# Substitutions in an antibody Fv against a NifU family protein

The target was a NifU family protein from an Anaerolineae bacterium.

Target sequence: MNDQTTPIPDLTVEQLVDLISHQIEVSHGGWVEFVEYDGKTLQVRLQGACVGCPMSQYTLAMGIGQTVKQYFPELEFVQAVP

Starting Fv, with VH and VL each numbered sequentially: VH: QVQLQQWGAGLLKPSETLSLTCAVYGGSVSNHILSWIRQPPGKGLEWIGEIFDEFFLIYNPSLKSRVTISVDTSKNQFSLKLSSVTAADTAVYYCARSTFSLNTPLMDNWGQGTLVTVSS VL: DVVMTQSPLSLPVTPGEPASISCRSSQSLDNSDYGSLLDWYLQKPGQSPQLLIYLASERASGVPDRFSGSGSGTDFTLKISRVEAEDVGVYYCMQHRQAPLTFGQGTKVEIK

Predicted starting complex, target first:
């Protein structure tokens, strides 16, 4: 059960990324795929409209990282993979 | 004027880890894309990867996760580590810093280059 | 990966005459909001690369107006209207439309 106006802090990193990705897809036509989280580095794949927008890519990655870090404070890096 | 100065060991044996550091003078590492590029002797340029704002990483997949790029904001420096080197990693390594113009990044400042030779 | 193909690979020139370098990409470098994500670099002998042109046609700071870039999509051109001795070196195009960022093979410009 998703409440898209109030994130629930019991989510896994993957579930949190999926929630953020849904909000992006509705707003911008791009999405973010979770690849892996090792407790320090979150690997994601940027898809759709996000791939072709250089400044938007960096802003999006920082936003994902800041949101995930709020719930998983050991996060150090977000890495985009092809 | 922004200037980049780089250093690190220039001679490695196979299986060692390449480690280079780049210092930024007259500008900041914060809010900039920081990149590493290499050039094998007599060959073209190969982008290794980048880090934005200490946090967002993109690596060339051809390097198979052997790459680590990091930033030390207290020293205004960023670094490259490349593990498990072989002779194929012999190259001049450059650091670079991007600015944004017309909302696109451009690598307008490069370090002087460091030749790294991997012996047998 | 986006493949970048330059021609010619070697370009002997006479000072004072024009020169032209072609760069072709394996897929479009156009972005609807930014233009073409194609930059040109010059690496003079013994030096680091230096940025000449960005967004296919914008001259970087301090670059003389004898350098101009044009093109869109997959076909791009760098022109030097009147070659000077200081223009010798290897010219590279680079795309940053998508990672990994990729360079052309280089065009070596040298005086006849």
């Amino acid at each position: 059960m998703n409440d898209q106006t109030t994130p629930i802090p019991d989510l896994t990193v993957e579930q949190l990324v999926d929630l953020i990705s849904h909000q992006i897809e509705v707003s911008h036509g791009g999405w973010v795929e979770f690849v892996e989280y090792d407790g320090k580095t979150l690997q994601v794949r940027l898809q759709g409209a996000c791939v072709g927008c250089p400044m938007s890519q960096y802003t999006l990655a920082m936003g994902i990282g800041q949101t995930v870090k709020q719930y998983f404070p050991e996060l150090e890096f977000v890495q985009a993979v092809p | 004027q922004v200037q980049l100065q780089q250093w690190g060991a220039g001679l490695l044996k196979p299986s060692e880890t390449l480690s280079l550091t780049c210092a930024v003078y007259g500008g900041s590492v914060s809010n900039h894309i920081l990149s590493w590029i290499r050039q094998p002797p007599g060959k073209g340029l190969e982008w290794i990867g980048e880090i934005f704002d200490e946090f967002f990483l993109i690596y060339n997949p051809s390097l198979k996760s052997r790459v680590t790029i990091s930033v030390d904001t207290s020293k205004n420096q960023f670094s490259l580590k490349l593990s498990s080197v072989t002779a194929a990693d012999t190259a001049v390594y450059y650091c670079a810093r991007s600015t944004f113009s017309l909302n696109t990044p451009l690598m307008d400042n490069w370090g002087q280059g460091t030749l790294v030779t991997v012996s047998s | 990966d986006v493949v970048m193909t330059q021609s010619p690979l070697s370009l002997p020139v006479t000072p004072g005459e024009p020169a032209s370098i072609s760069c072709r990409s394996s897929q479009s470098l156009d972005n609807s909001d930014y233009g073409s994500l194609l930059d040109w670099y010059l690496q003079k002998p013994g030096q680091s690369p230096q940025l000449l042109i960005y967004l296919a046609s914008e001259r970087a700071s301090g670059v003389p107006d004898r350098f101009s870039g044009s093109g869109s999509g997959t076909d791009f051109t760098l022109k030097i209207s009147r070659v000077e001795a200081e223009d010798v070196g290897v010219y590279y195009c680079m795309q940053h439309r998508q990672a990994p960022l990729t360079f052309g093979q280089g065009t070596k410009v040298e005086i006849k």

Every structure and binding effect described here was inferred by computation rather than measured.

1. The first substitution was VL Leu37Met, in CDR-L1, where the leucine rested against target Pro54. After this change, the Fv likely bound more loosely than the starting design, which remained the current lead. The mutant could not be placed reliably on the target. Perhaps a compact, branched leucine suited the rigid proline ring better than a flexible methionine did.

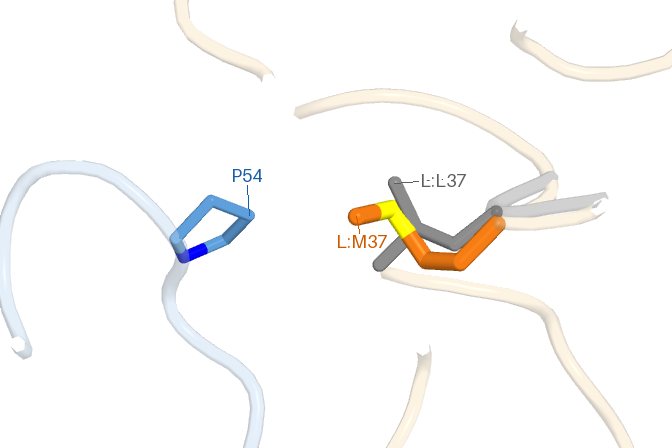
VL Leu37Met beside target Pro54, with the old side chain in gray, the new one in orange and the target in blue. Only one of the repeated predictions is pictured each time, with dashes for its possible hydrogen bonds; the text counts only contacts that most of the models share.

2. Next came VH Phe56Ile, in CDR-H2, whose ring touched target Gln57, Tyr58, Ala61, Val78 and Ala80, spanning a helix and a strand. Our model suggested that this greatly hindered recognition of the target, and it was dropped. No dependable complex emerged. Isoleucine is also hydrophobic, but it branches right next to the backbone, a shape that may have fitted poorly here.

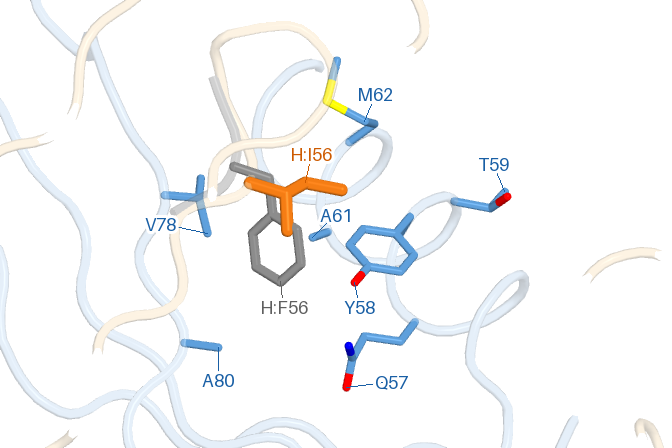
VH Phe56Ile laid onto the earlier design's pose, near target Gln57, Tyr58, Ala61, Val78 and Ala80.

3. In CDR-H1, VH Ile33Pro replaced a side chain that leaned on target Tyr58. Assessed for binding, this mutant was predicted to hold the target more strongly than the current lead, and took its place. The proline touched the same tyrosine, so the contacts did not explain the gain. Because proline restricts the backbone, it may have steadied the loop in a useful shape.

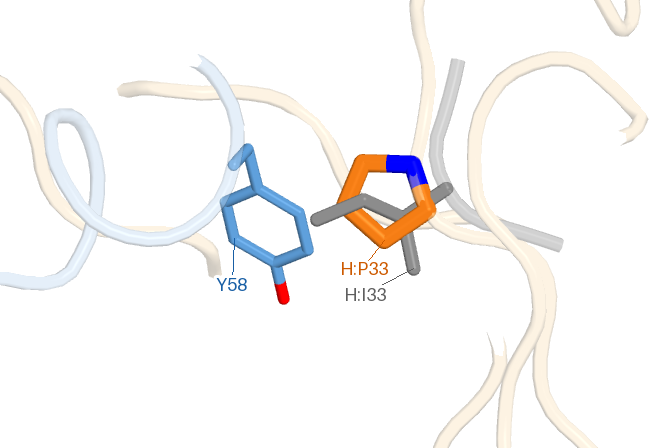
VH Ile33Pro beside target Tyr58.

4. With VH Pro33 in place, VH Phe56Met replaced a ring that now lay against target Tyr58, Ala61, Val78 and Ala80. After the substitution, the Fv likely bound far more loosely, so the current lead stood. The mutant's position was uncertain. Methionine is slender and unbranched, and may have paid more for being held still than it recovered through packing.

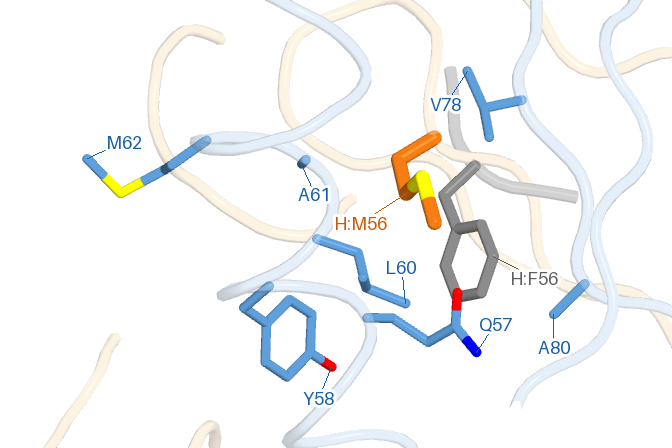
VH Phe56Met among target residues including Tyr58, Ala61, Val78 and Ala80.

5. VL Tyr34His altered a CDR-L1 residue that covered target Cys53 and Pro54. The model suggested poorer recognition than with the current lead, and the tyrosine stayed. There was no trustworthy structure to inspect, but the smaller, more polar histidine ring plausibly made a poorer partner for this nonpolar stretch of target loop.

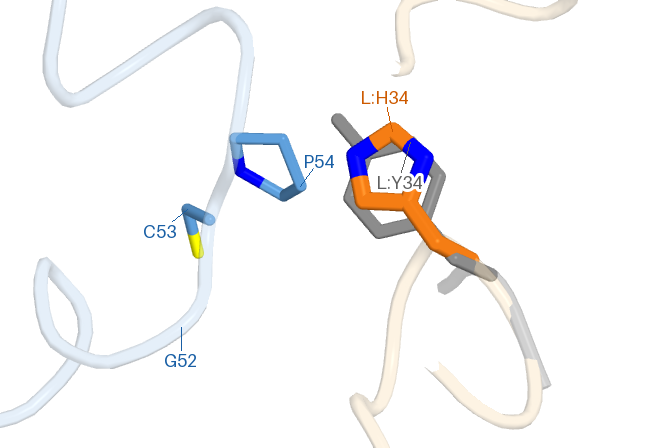
VL Tyr34His with target Gly52, Cys53 and Pro54.

6. In CDR-L3, VL Arg97Ser shortened a side chain that reached target Gly52. This mutant was predicted to bind much less strongly than the current lead and was set aside. Its contacts could not be assigned. Serine probably could not reach the target loop, although so modest a contact hardly explained the size of the loss.

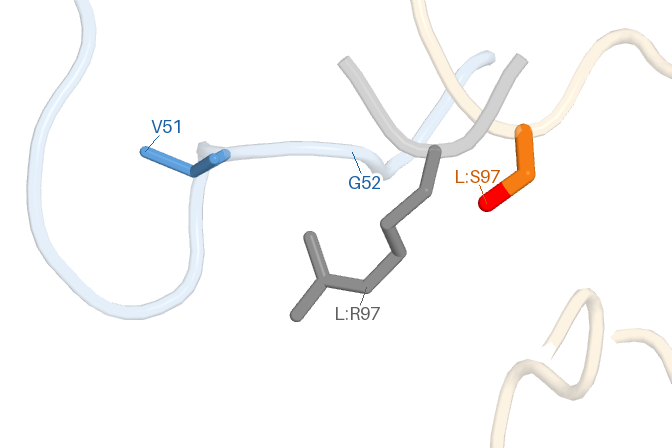
VL Arg97Ser with target Val51 and Gly52.

7. VH Phe100Tyr added a hydroxyl to the CDR-H3 ring that packed against target Met55 and Tyr58. With that addition, the Fv likely bound far more loosely, and the current lead was unchanged. The model found no convincing arrangement. A buried hydroxyl needs both room and a hydrogen-bond partner, and this site may have lacked either one.

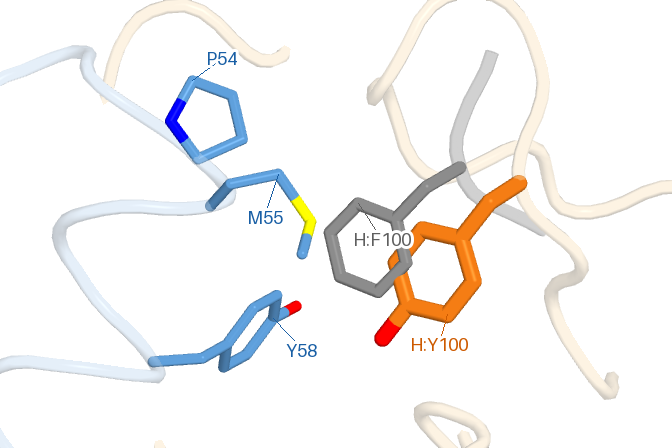
VH Phe100Tyr near target Pro54, Met55 and Tyr58.

8. At the same position, VH Phe100Gly removed the side chain that met target Met55 and Tyr58. Our model suggested that this severely hindered recognition, so phenylalanine was retained. The bound geometry was unresolved. Glycine presumably gave up the packing and loosened the loop; together with the tyrosine mutant, this pointed to a need for closely fitted nonpolar bulk.

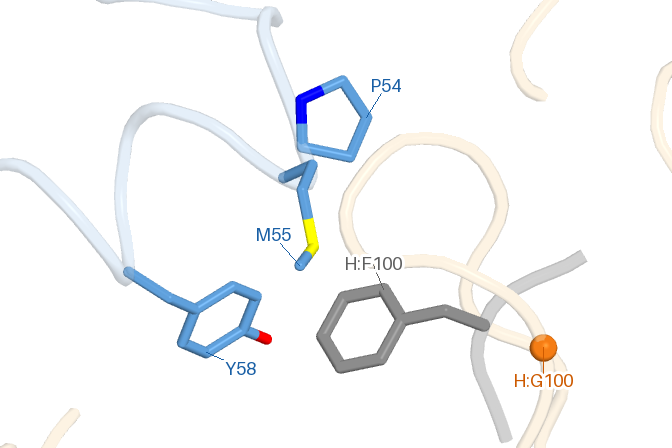
VH Phe100Gly laid onto the earlier design's pose, near target Pro54, Met55 and Tyr58.

9. VH Tyr59Arg exchanged a CDR-H2 tyrosine that lay against Gln79 on the target strand. In predicted binding, the mutant fell far below the current lead and was discarded. No reliable placement was found. The flat ring may have given the glutamine a firm surface that a mobile, charged arginine could not reproduce.

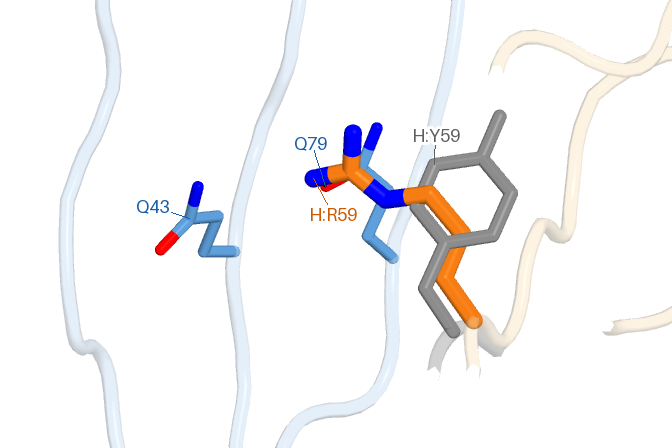
VH Tyr59Arg with target Gln43 and Gln79.

10. Also in CDR-H2, VH Glu50Phe replaced a glutamate that both touched target Tyr58 and hydrogen-bonded to it. After this substitution, binding was likely much looser, and the glutamate was kept. The complex was too uncertain to read. Phenylalanine cannot make that hydrogen bond, and its bulk may also have crowded the Fv residues surrounding the tyrosine.

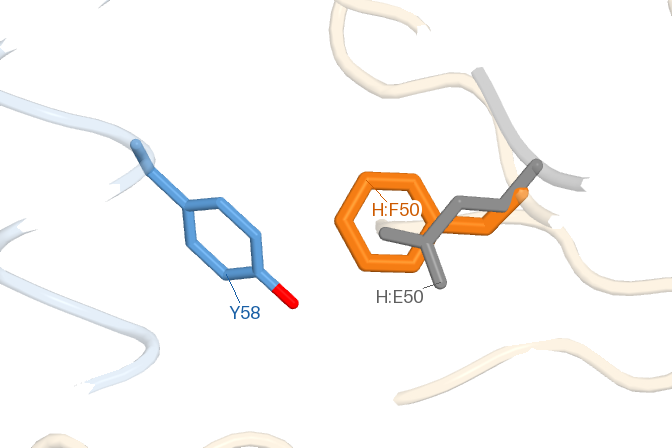
VH Glu50Phe beside target Tyr58.

11. VL Ala99Lys lengthened a CDR-L3 residue that only grazed target Pro82. The model suggested that this enhanced recognition, and the mutant became the current lead. The lysine formed hydrogen bonds to target Gln57 and Tyr58. Its long side chain apparently carried a donor to polar groups on the helix that were beyond the reach of alanine.

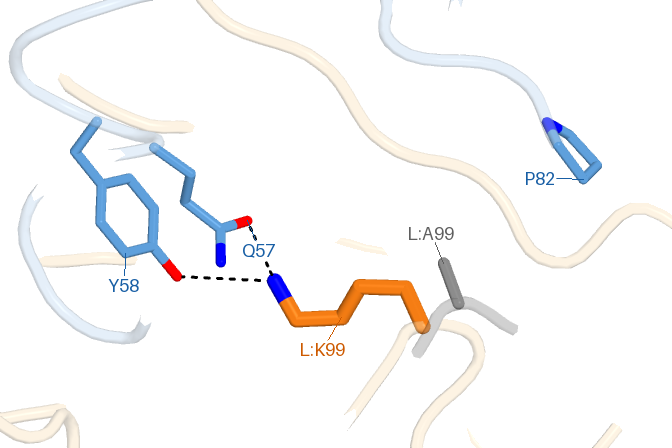
VL Ala99Lys with target Gln57, Tyr58 and Pro82.

12. VH Leu57Asn changed a CDR-H2 residue whose side chain met target Phe77 and Gln79, and whose backbone hydrogen-bonded to that of target Val78 and Ala80. This mutant was expected to bind less strongly than the current lead and was not kept. Asparagine preserved the backbone bonds and even added a hydrogen bond to Gln79, but lost Phe77. The hydrophobic contact was probably worth more than the new polar one.

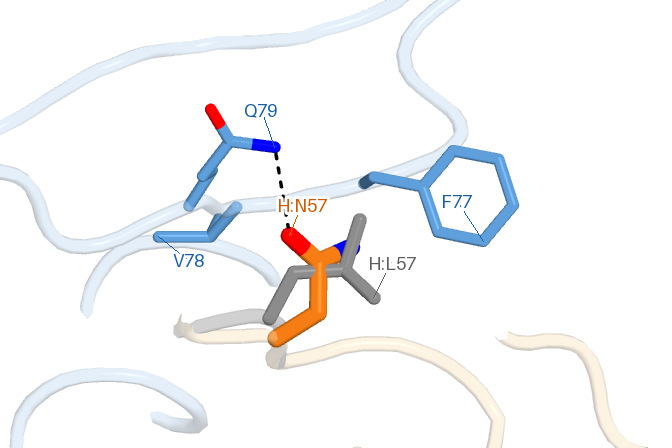
VH Leu57Asn alongside target Phe77, Val78 and Gln79.

13. Nearby in CDR-H2, VH Phe55Asn replaced a residue that contacted target Met62, Gly65, Leu75, Glu76, Phe77 and Val78, with a backbone hydrogen bond to Val78. Afterward, the Fv likely bound far more loosely, leaving the current lead in place. Asparagine kept that bond but packed only against Phe77. Elsewhere, VH Phe56 lost target Gln57 and Tyr58, while VH Pro105 gained Tyr58. A small polar residue probably left the space between helix and strand underfilled.

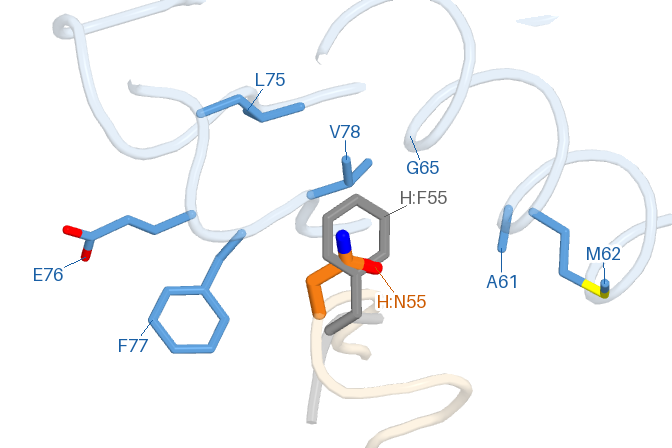
VH Phe55Asn among target residues including Met62, Gly65, Phe77 and Val78.

14. VL Asn31Phe changed a CDR-L1 residue that, in the current lead, merely brushed target Gly52 and Pro54. Our model suggested that recognition was essentially unaffected, and asparagine stayed. The new ring settled against target Gly52, Cys53 and Pro54. That extra packing may only have offset the cost of fitting a large nonpolar group where a small amide had been.

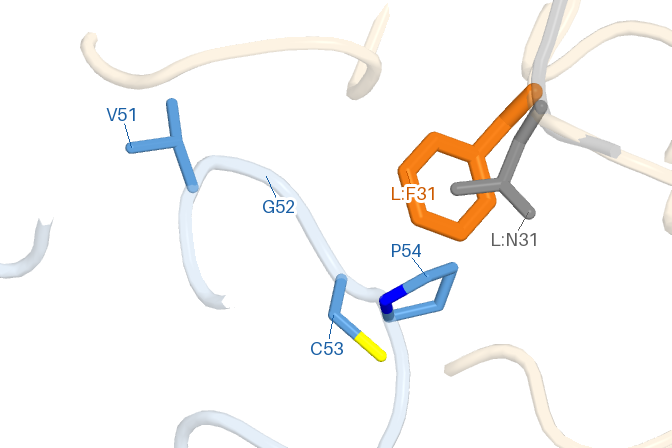
VL Asn31Phe with target Val51, Gly52, Cys53 and Pro54.

15. VH Phe56Leu replaced the CDR-H2 ring that touched target Gln57, Tyr58, Ala61, Val78 and Ala80. This mutant was predicted to bind more strongly than the current lead, and succeeded it. Leucine kept Gln57, Tyr58 and Val78 and traded the alanines for target Met62, which VH Asp53 no longer touched. VH Phe55 gained target Gln66, VH Ile58 gained target Gln57, and VL Arg97 met target Gly52 again. Branching farther out than isoleucine, and less flexible than methionine, leucine may have let the surfaces settle together, although those mutants arose from earlier leads.

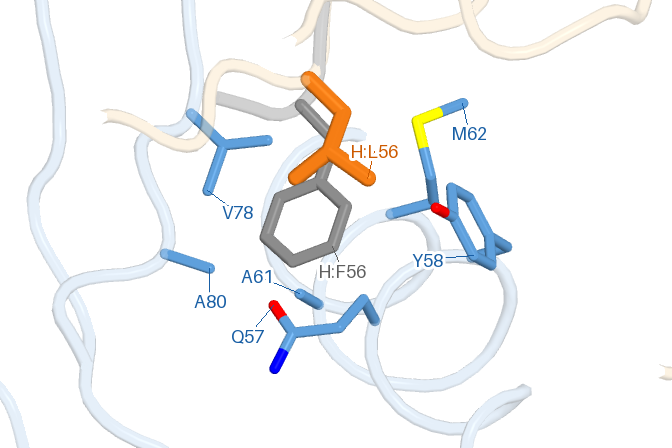
VH Phe56Leu among target Gln57, Tyr58, Ala61, Met62, Val78 and Ala80.

16. VL Asn31His replaced an asparagine that now hydrogen-bonded to the backbone of target Gly52. After the substitution, the Fv likely bound much more loosely, and the current lead stood. Histidine only skimmed target Gly52, Cys53 and Pro54, although VL Arg97 gained a hydrogen bond to the Gly52 backbone. The loss may have arisen because histidine supplied neither the bond of asparagine nor the packing of phenylalanine.

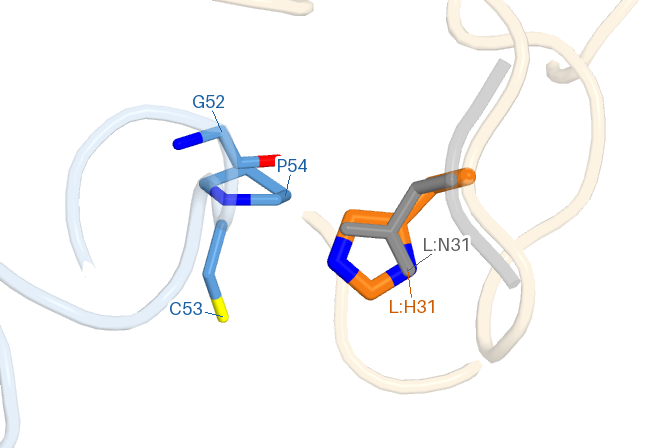
VL Asn31His with target Gly52, Cys53 and Pro54.

17. VH Phe55Met exchanged the ring lying against target Met62, Gly65, Gln66 and Leu75 through Val78. The model suggested little effect on recognition, so phenylalanine remained. Methionine held target Met62, Gly65, Phe77 and Val78, along with the backbone bond to Val78, while VL Pro100 lost target Pro82. Unlike asparagine, it seemed long and hydrophobic enough to fill the central part of this site.

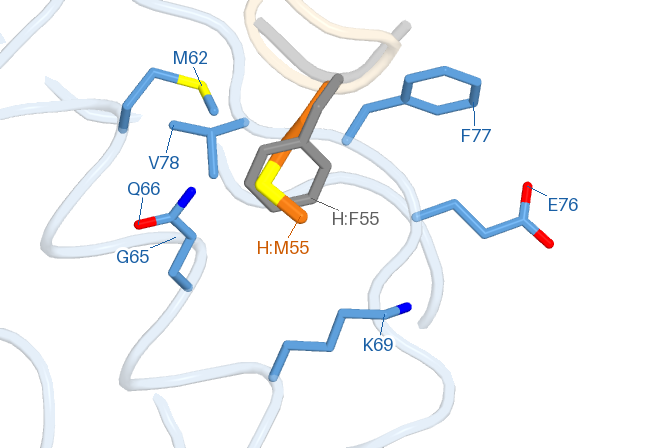
VH Phe55Met among target residues including Met62, Gly65, Gln66, Phe77 and Val78.

The best design overall carried VH Ile33Pro/Phe56Leu and VL Ala99Lys. It was predicted to bind far more strongly than the starting Fv, with a confidently modelled interface.

Final sequences: VH: QVQLQQWGAGLLKPSETLSLTCAVYGGSVSNHPLSWIRQPPGKGLEWIGEIFDEFLLIYNPSLKSRVTISVDTSKNQFSLKLSSVTAADTAVYYCARSTFSLNTPLMDNWGQGTLVTVSS VL: DVVMTQSPLSLPVTPGEPASISCRSSQSLDNSDYGSLLDWYLQKPGQSPQLLIYLASERASGVPDRFSGSGSGTDFTLKISRVEAEDVGVYYCMQHRQKPLTFGQGTKVEIK

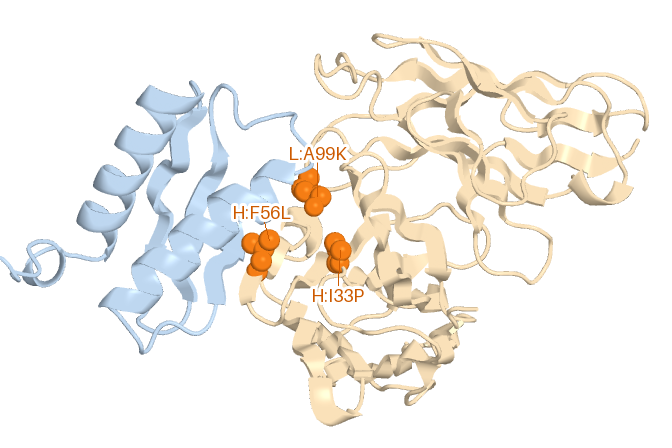
The whole final complex, with the target in pale blue, the Fv in pale orange and the side chains that differ from the start as orange spheres.

So what did this target want from a binder? The predictions favored surrounding target Tyr58 with nonpolar surfaces, from VH Pro33, Phe52, Leu56, Phe100 and Pro105, while VH Glu50 and VL Lys99 supplied hydrogen bonds. They also favored CDR-H2 pairing its backbone with target Val78 and Ala80, supported by a large hydrophobic residue at VH 55, either phenylalanine or methionine, by leucine at VH 57 and by tyrosine at VH 59. Along the target loop from Gly52 to Pro54, they favored keeping VL Tyr34, Leu37 and Arg97, with asparagine at VL 31, where phenylalanine was tolerated in an earlier lead.

The predictions argued against asparagine at VH 55 or 57, histidine at VL 31 or 34, arginine at VH 59, phenylalanine at VH 50, and shortening VH Phe100 or VL Arg97. Even similar chemistry did not ensure similar predicted binding: tyrosine fared poorly at VH 100, as did methionine at VL 37. At VH 56, shape appeared to matter most, with leucine favored over phenylalanine, and isoleucine and methionine strongly disfavored.